The target is profilin from core chlorophytes.

Target sequence: MSGQSGAIAEAAKASLKDAAKFLFFNEQGTVLASNFTVEPAELKPLQALFNDRDDAIKHGIIVLGTRYEVHRHHPPLVYGRQMGGVPEESEGCAVCKVDTGLGGQPCYGLITYQMPNISARMVPLLQKFCQENLEA

Starting binder: MIIQRRLRTRREALRAMRRLLRRFGIDEARLIVISDDELYYAGEDGIILFVRKNGDGLFLVTLEAPPQ

Folding the sequences together gives this model.
Amino acid sequence: MSGQSGAIAEAAKASLKDAAKFLFFNEQGTVLASNFTVEPAELKPLQALFNDRDDAIKHGIIVLGTRYEVHRHHPPLVYGRQMGGVPEESEGCAVCKVDTGLGGQPCYGLITYQMPNISARMVPLLQKFCQENLEA
Amino acid sequence: MIIQRRLRTRREALRAMRRLLRRFGIDEARLIVISDDELYYAGEDGIILFVRKNGDGLFLVTLEAPPQ
Repeated sequence: MSGQSGAIAEAAKASLKDAAKFLFFNEQGTVLASNFTVEPAELKPLQALFNDRDDAIKHGIIVLGTRYEVHRHHPPLVYGRQMGGVPEESEGCAVCKVDTGLGGQPCYGLITYQMPNISARMVPLLQKFCQENLEA
Repeated sequence: MIIQRRLRTRREALRAMRRLLRRFGIDEARLIVISDDELYYAGEDGIILFVRKNGDGLFLVTLEAPPQ
């Protein structure tokens, strides 16, 4: 019963096919689309990335317990990368906020990606997807 | 290509950064300076470089670049 793909999920599979993970959710914490099992407790911290730059950098982006160091905080985008391991095996992570999204409320898009997919390519794809599919 | 360094001092971090700038042909004047302890570069060349002092006192230097 649960886990049906919606129109957003199908669009993400096409437009963001090189992302390892994708997740789209709204300000109320409703998951609009995801290709992985979301940890509900992580949603509010992801929204909070856009509240204060220094706090976002301090806490990082956390998805399924993995922390990504914030490298750039430039709303509507916050993105970075895993640190501490083998760099070429590190995963990147980007988050995009749509201030006036579906249902007239903020919506958020998140992707992770692995080499050879780098932030310079994947981050613009996420932003375009959010503009085309999540804006009211 | 991903490069990630943690360095003890600002001087070491800036030295590592300048080696990366030379390697990738990035003009230091194009860096965005946020503070004494934080700067970055994000250009149309597809390169993202970042230097910041973390809460543990170490300086993080990172770079992402497309293959040559």

Every structure and binding outcome here comes from computation, and none from experiment.

## Variant 1: I2F/I34Y/A65Y

We begin with I2F/I34Y/A65Y, which ranks lower than the starting binder, our running best. On the binder's first strand, F2 reaches the target's H71 and M83 but loses the backbone hydrogen bond to E88. Binder Q4 and T62 also lose contacts, perhaps outweighing a new hydrogen bond from Y34 to target R72. Y65 stays peripheral.

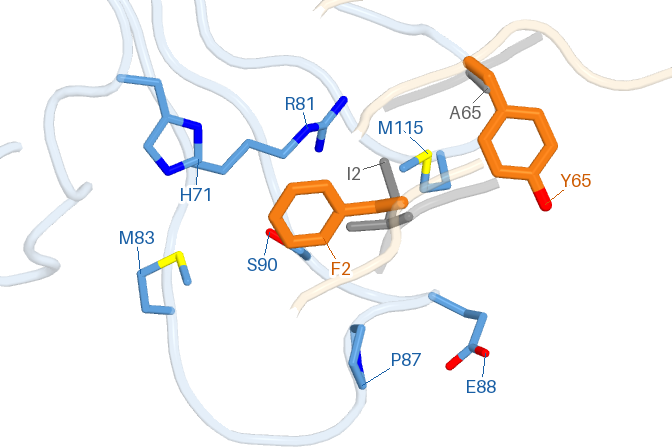
I2F and A65Y with target H71, M83 and E88; old side chains are gray, new ones orange and target residues blue. Dashes in these pictures mark polar contacts in a single prediction; the text counts only contacts that most of the models share.

## Variant 2: I2R/F50I

With I2R/F50I, predicted affinity falls sharply. Binder I2 normally lies against target R81, P87 and M115, and F50 against H71. Charge repulsion near R81 or loss of the aromatic ring could hurt, but there is no reliable model to check.

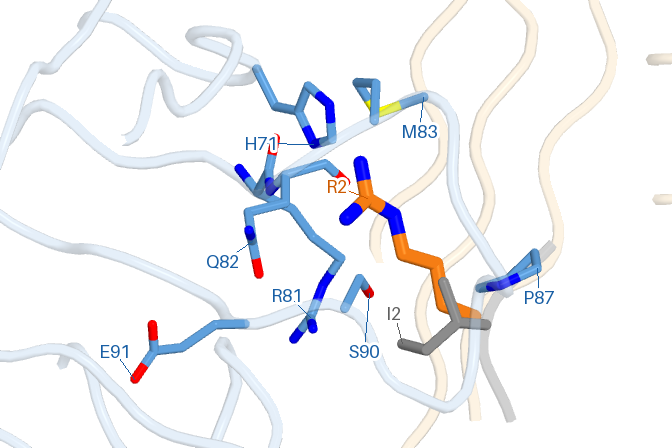
I2R, overlaid on the earlier pose, near target R81 and P87.

## Variant 3: I2L/I48M/E64D

I2L/I48M/E64D ranks far lower, and its placement is uncertain. In the running best, binder E64 forms a salt bridge with target R81 and hydrogen bonds with S119, while binder I48 rests on S119 and A120. A shorter aspartate may fall short, though either other mutation could contribute.

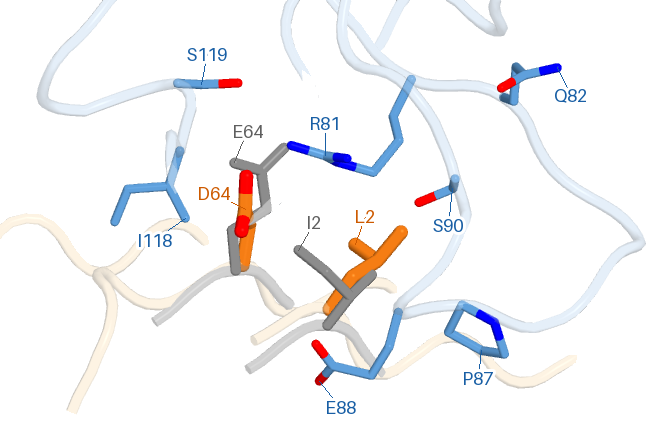
I2L and E64D, overlaid on the earlier pose, with target R81, P87 and S119.

## Variant 4: E38R

E38R alone is predicted to be strongly deleterious. The original glutamate, on the binder's third strand, pairs with target R53. No dependable pose emerges, but reversing the charge probably turns attraction into repulsion.

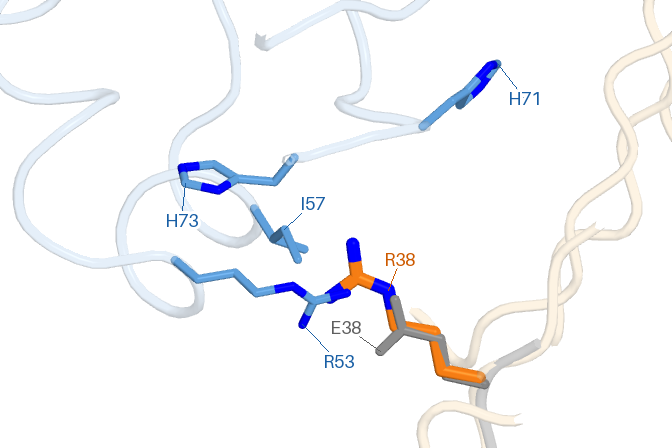
E38R, overlaid on the earlier pose, near target R53.

## Variant 5: I2Q/I48K/L60M

The predicted effect of I2Q/I48K/L60M is strongly negative. Binder positions 2 and 48 turn polar where isoleucines cover target P87, M115 and A120, plausibly costing hydrophobic contact. Without a trustworthy model, the role of M60 remains open.

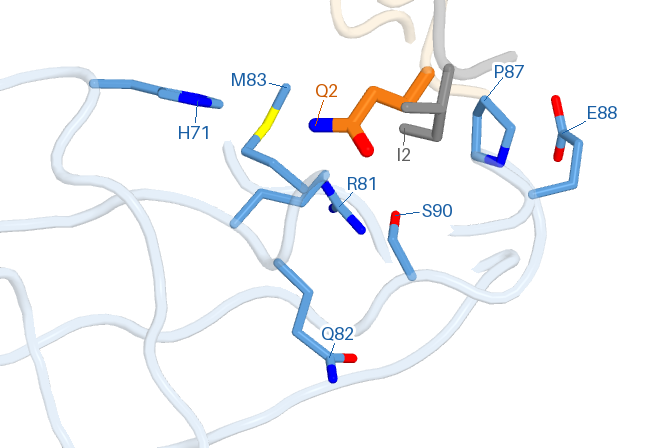
I2Q, overlaid on the earlier pose, near target R81 and P87.

## Variant 6: L60N/T62V

L60N/T62V ranks far higher and becomes the running best. On the binder's fifth strand, N60 hydrogen bonds to target E69, which leucine only leans against. V62 keeps threonine's contacts with target H71 and M83, and may suit them better without a hydroxyl to bury. Either mutation could drive the gain.

Nearby, binder R6 gains contact with target M83. Binder R52 loses its salt bridge to E69, settling against H71 and near the target's positive R53.

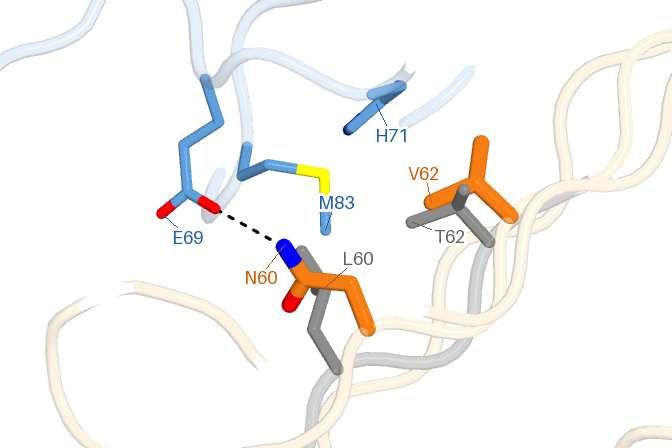
L60N and T62V with target E69, H71 and M83.

## Variant 7: I32Q

Predicted affinity rises with I32Q, so we carry it forward. On the binder's second strand, isoleucine makes no consistent contact, and glutamine only grazes target R72. The contacts do not explain the gain.

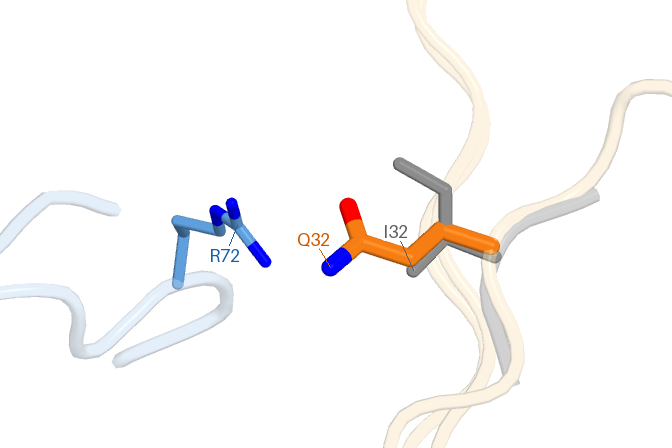
I32Q near target R72.

## Variant 8: R6N/I34V/Y40R

R6N/I34V/Y40R ranks far lower and cannot be placed reliably. In the running best, binder R6 pairs with target E69, while binder Y40 lies against R72 and hydrogen bonds to Y79. Losing that salt bridge and bringing a positive charge to R72 are both plausible causes; position 34 has little contact to lose.

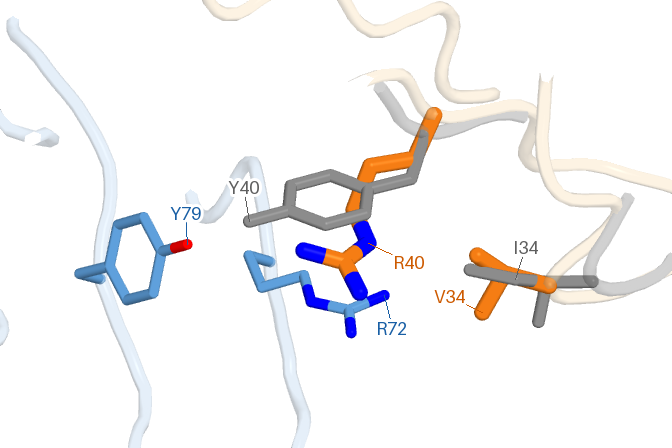
Y40R and I34V, overlaid on the earlier pose, with target R72 and Y79.

## Variant 9: R6K/L39F/R52I

R6K/L39F/R52I is predicted to be beneficial, and all three mutations join the running best. Binder I52 still covers target I57 and H71 but removes the positive charge near R53, which may relieve repulsion. K6 preserves the salt bridge to target E69, and F39 stays off the interface. Binder N60 also gains a hydrogen bond to H71, and E64 reaches target I118. We cannot credit any one mutation.

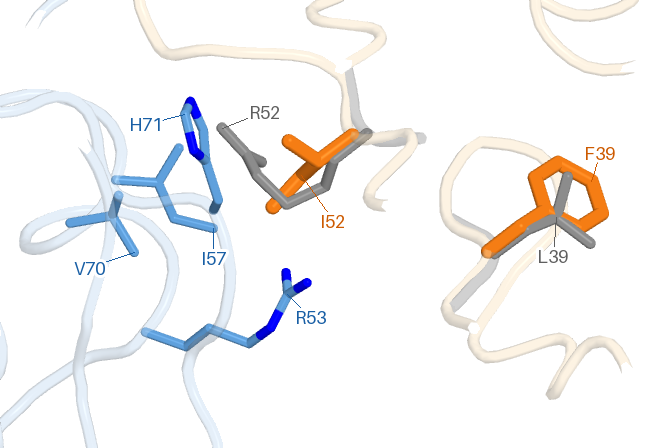
R52I and L39F with target R53, I57 and H71.

## Variant 10: I2L/Y40W/F50R

For I2L/Y40W/F50R, predicted affinity falls. Binder L2 loses the backbone hydrogen bond to target E88, and W40 touches Y79 without tyrosine's hydrogen bond. Binder R50 bonds to target H71 but gives up phenylalanine's contacts with R72 and Y79. Any of these losses could matter.

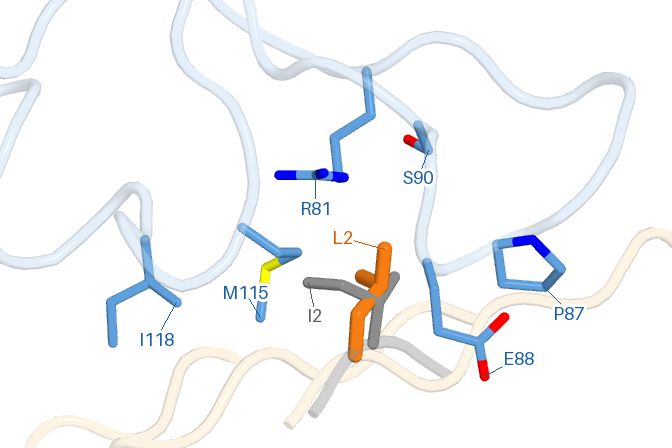
I2L with target R81, P87, E88 and M115.

## Variant 11: N60I

N60I is predicted to be neutral, so N60 stays. Isoleucine keeps contact with target M83 but cannot hydrogen bond to E69 or H71, and binder K6 loses its salt bridge. These polar links therefore look dispensable here, which cautions against crediting asparagine alone for variant 6.

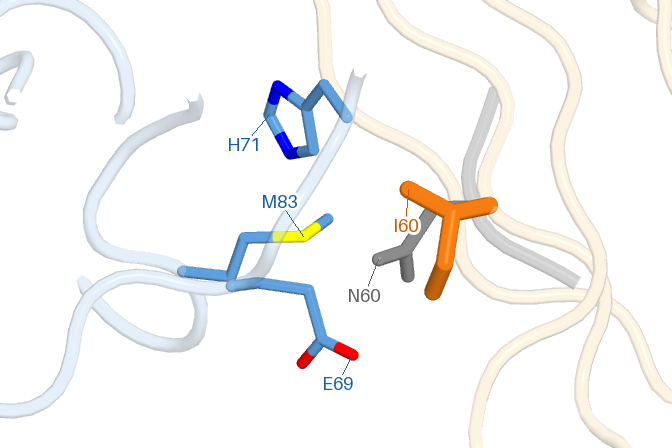
N60I with target E69, H71 and M83.

## Variant 12: E38D

E38D ranks lower. The salt bridge to target R53 survives, but binder I2, Y40 and E64 each lose some contact. Perhaps the shorter side chain shifts the binder as it reaches for R53, so length may matter alongside charge.

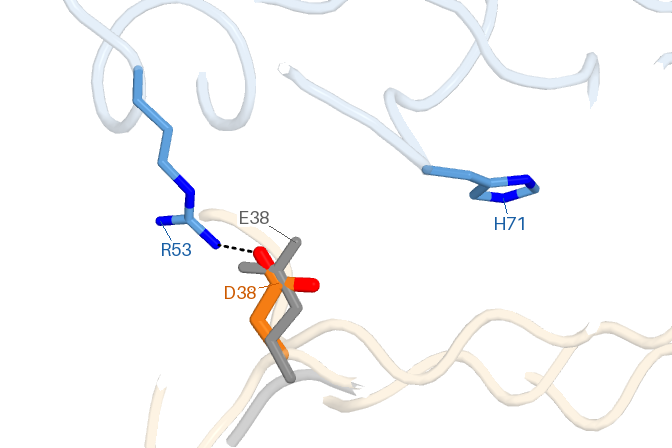
E38D with target R53 and H71.

## Variant 13: M1Y/Q32D/V62H

M1Y/Q32D/V62H has a strongly negative predicted effect. Binder positions 1 and 32 are marginal to the interface, whereas H62 trades valine's contact with target M83 for R81. A larger, polar ring may fit poorly here, although this variant does not isolate it.

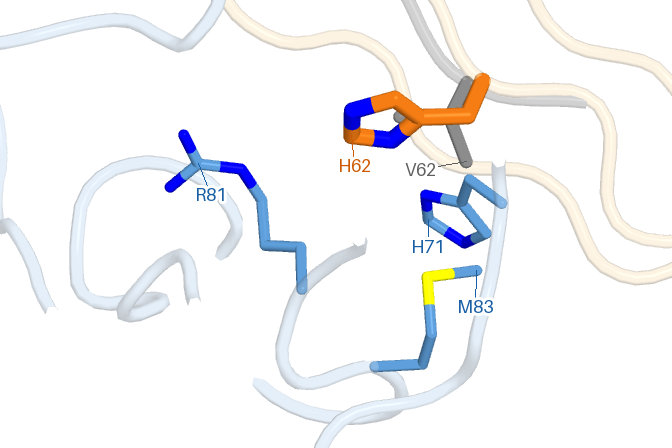
V62H with target H71, R81 and M83.

## Variant 14: I2V/E38L/N60L

Predicted affinity falls steeply with I2V/E38L/N60L, leaving no credible pose. The leucines can reproduce neither binder E38's salt bridge to target R53 nor N60's hydrogen bonds, and valine shortens position 2. Given the single mutations we have seen, the missing acid is a likely contributor.

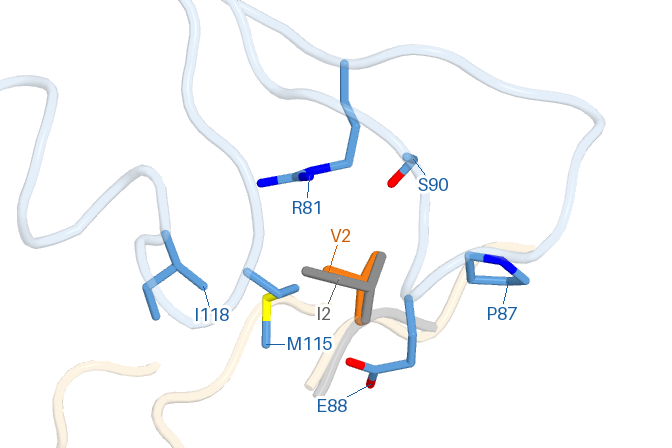
I2V, overlaid on the earlier pose, near target P87 and M115.

## Variant 15: Q32H/I52Y

Q32H/I52Y is predicted to be highly deleterious. Binder Q32 only skims target R72, but I52 fits against I57 and H71, where tyrosine may be too bulky. The modelled complex is too uncertain to confirm this.

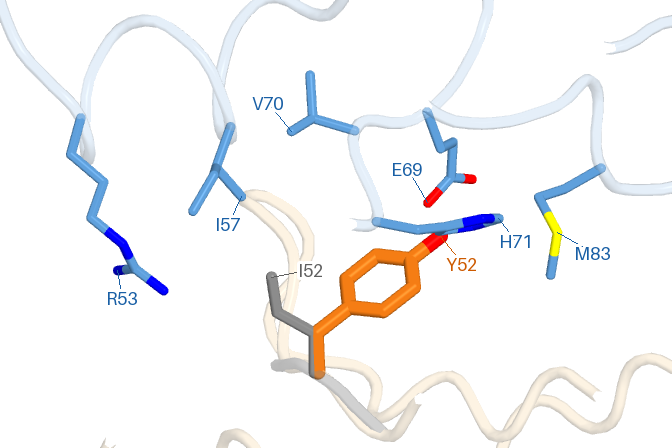
I52Y, overlaid on the earlier pose, near target I57 and H71.

## Variant 16: K6R

K6R leaves predicted affinity about the same, and we keep lysine. Arginine holds the contact with target M83 but loses the salt bridge to E69, again suggesting that this bridge adds little.

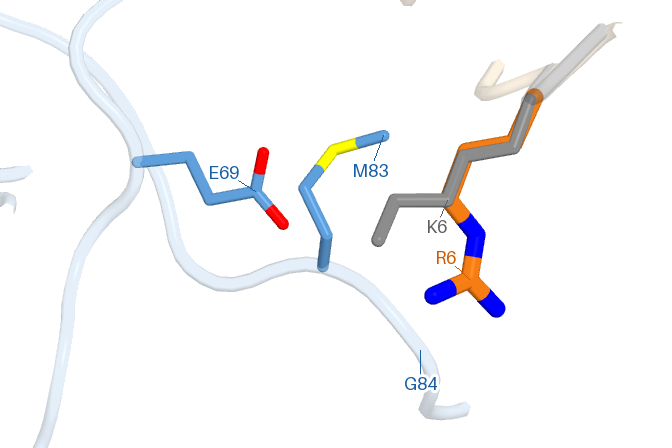
K6R with target E69 and M83.

## Variant 17: I2V/N54W/N60M

I2V/N54W/N60M ranks far lower. Binder V2 keeps its backbone hydrogen bond to target E88, but W54 and M60 replace hydrogen bonds to E69 with simple contact. Binder K6 loses its bridge to E69, and I52 leaves target I57. Crowding that acid with bulky groups while removing its polar partners is probably costly.

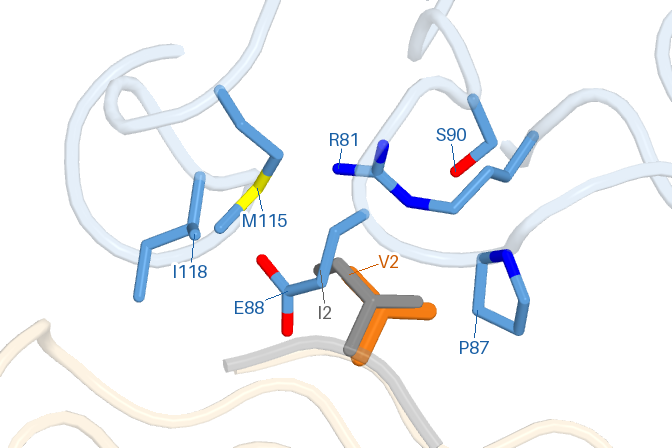
I2V with target R81, P87, E88 and M115.

## What the predictions favor

The best design carries R6K/I32Q/L39F/R52I/L60N/T62V. It ranks far higher than the start, and its interface is modelled with confidence.

Final binder: MIIQRKLRTRREALRAMRRLLRRFGIDEARLQVISDDEFYYAGEDGIILFVIKNGDGLFNVVLEAPPQ

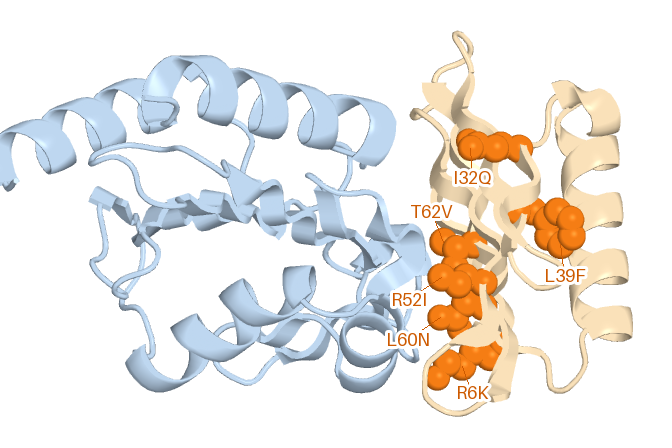
The final complex, with the target pale blue, the binder pale orange and side chains that differ from the start as orange spheres.

The predictions favor a sheet that presents hydrophobic side chains of fitting size: binder I2 against target P87 and M115, I48 against S119 and A120, I52 against I57 and H71, and V62 against H71 and M83. The binder's aromatic Y40 and F50 cover target R72 and Y79. Variants replacing these residues rank lower, though always with several mutations at once.

Among polar positions, the clearest preference is glutamate at binder 38, facing target R53. The best design also keeps E64 against target R81 and S119, and Q4 bonded to the backbone of target Q82. Glutamine outranks isoleucine at binder 32 for unclear reasons. Around target E69, the binder offers K6, N54 and N60, with arginine tolerated at 6 and isoleucine at 60.

The predictions argue against positive charges facing target R53, R72 or R81, shortened acids at binder 38 and possibly 64, bulky rings at 52 or 62, and leaving target E69 with no polar partner.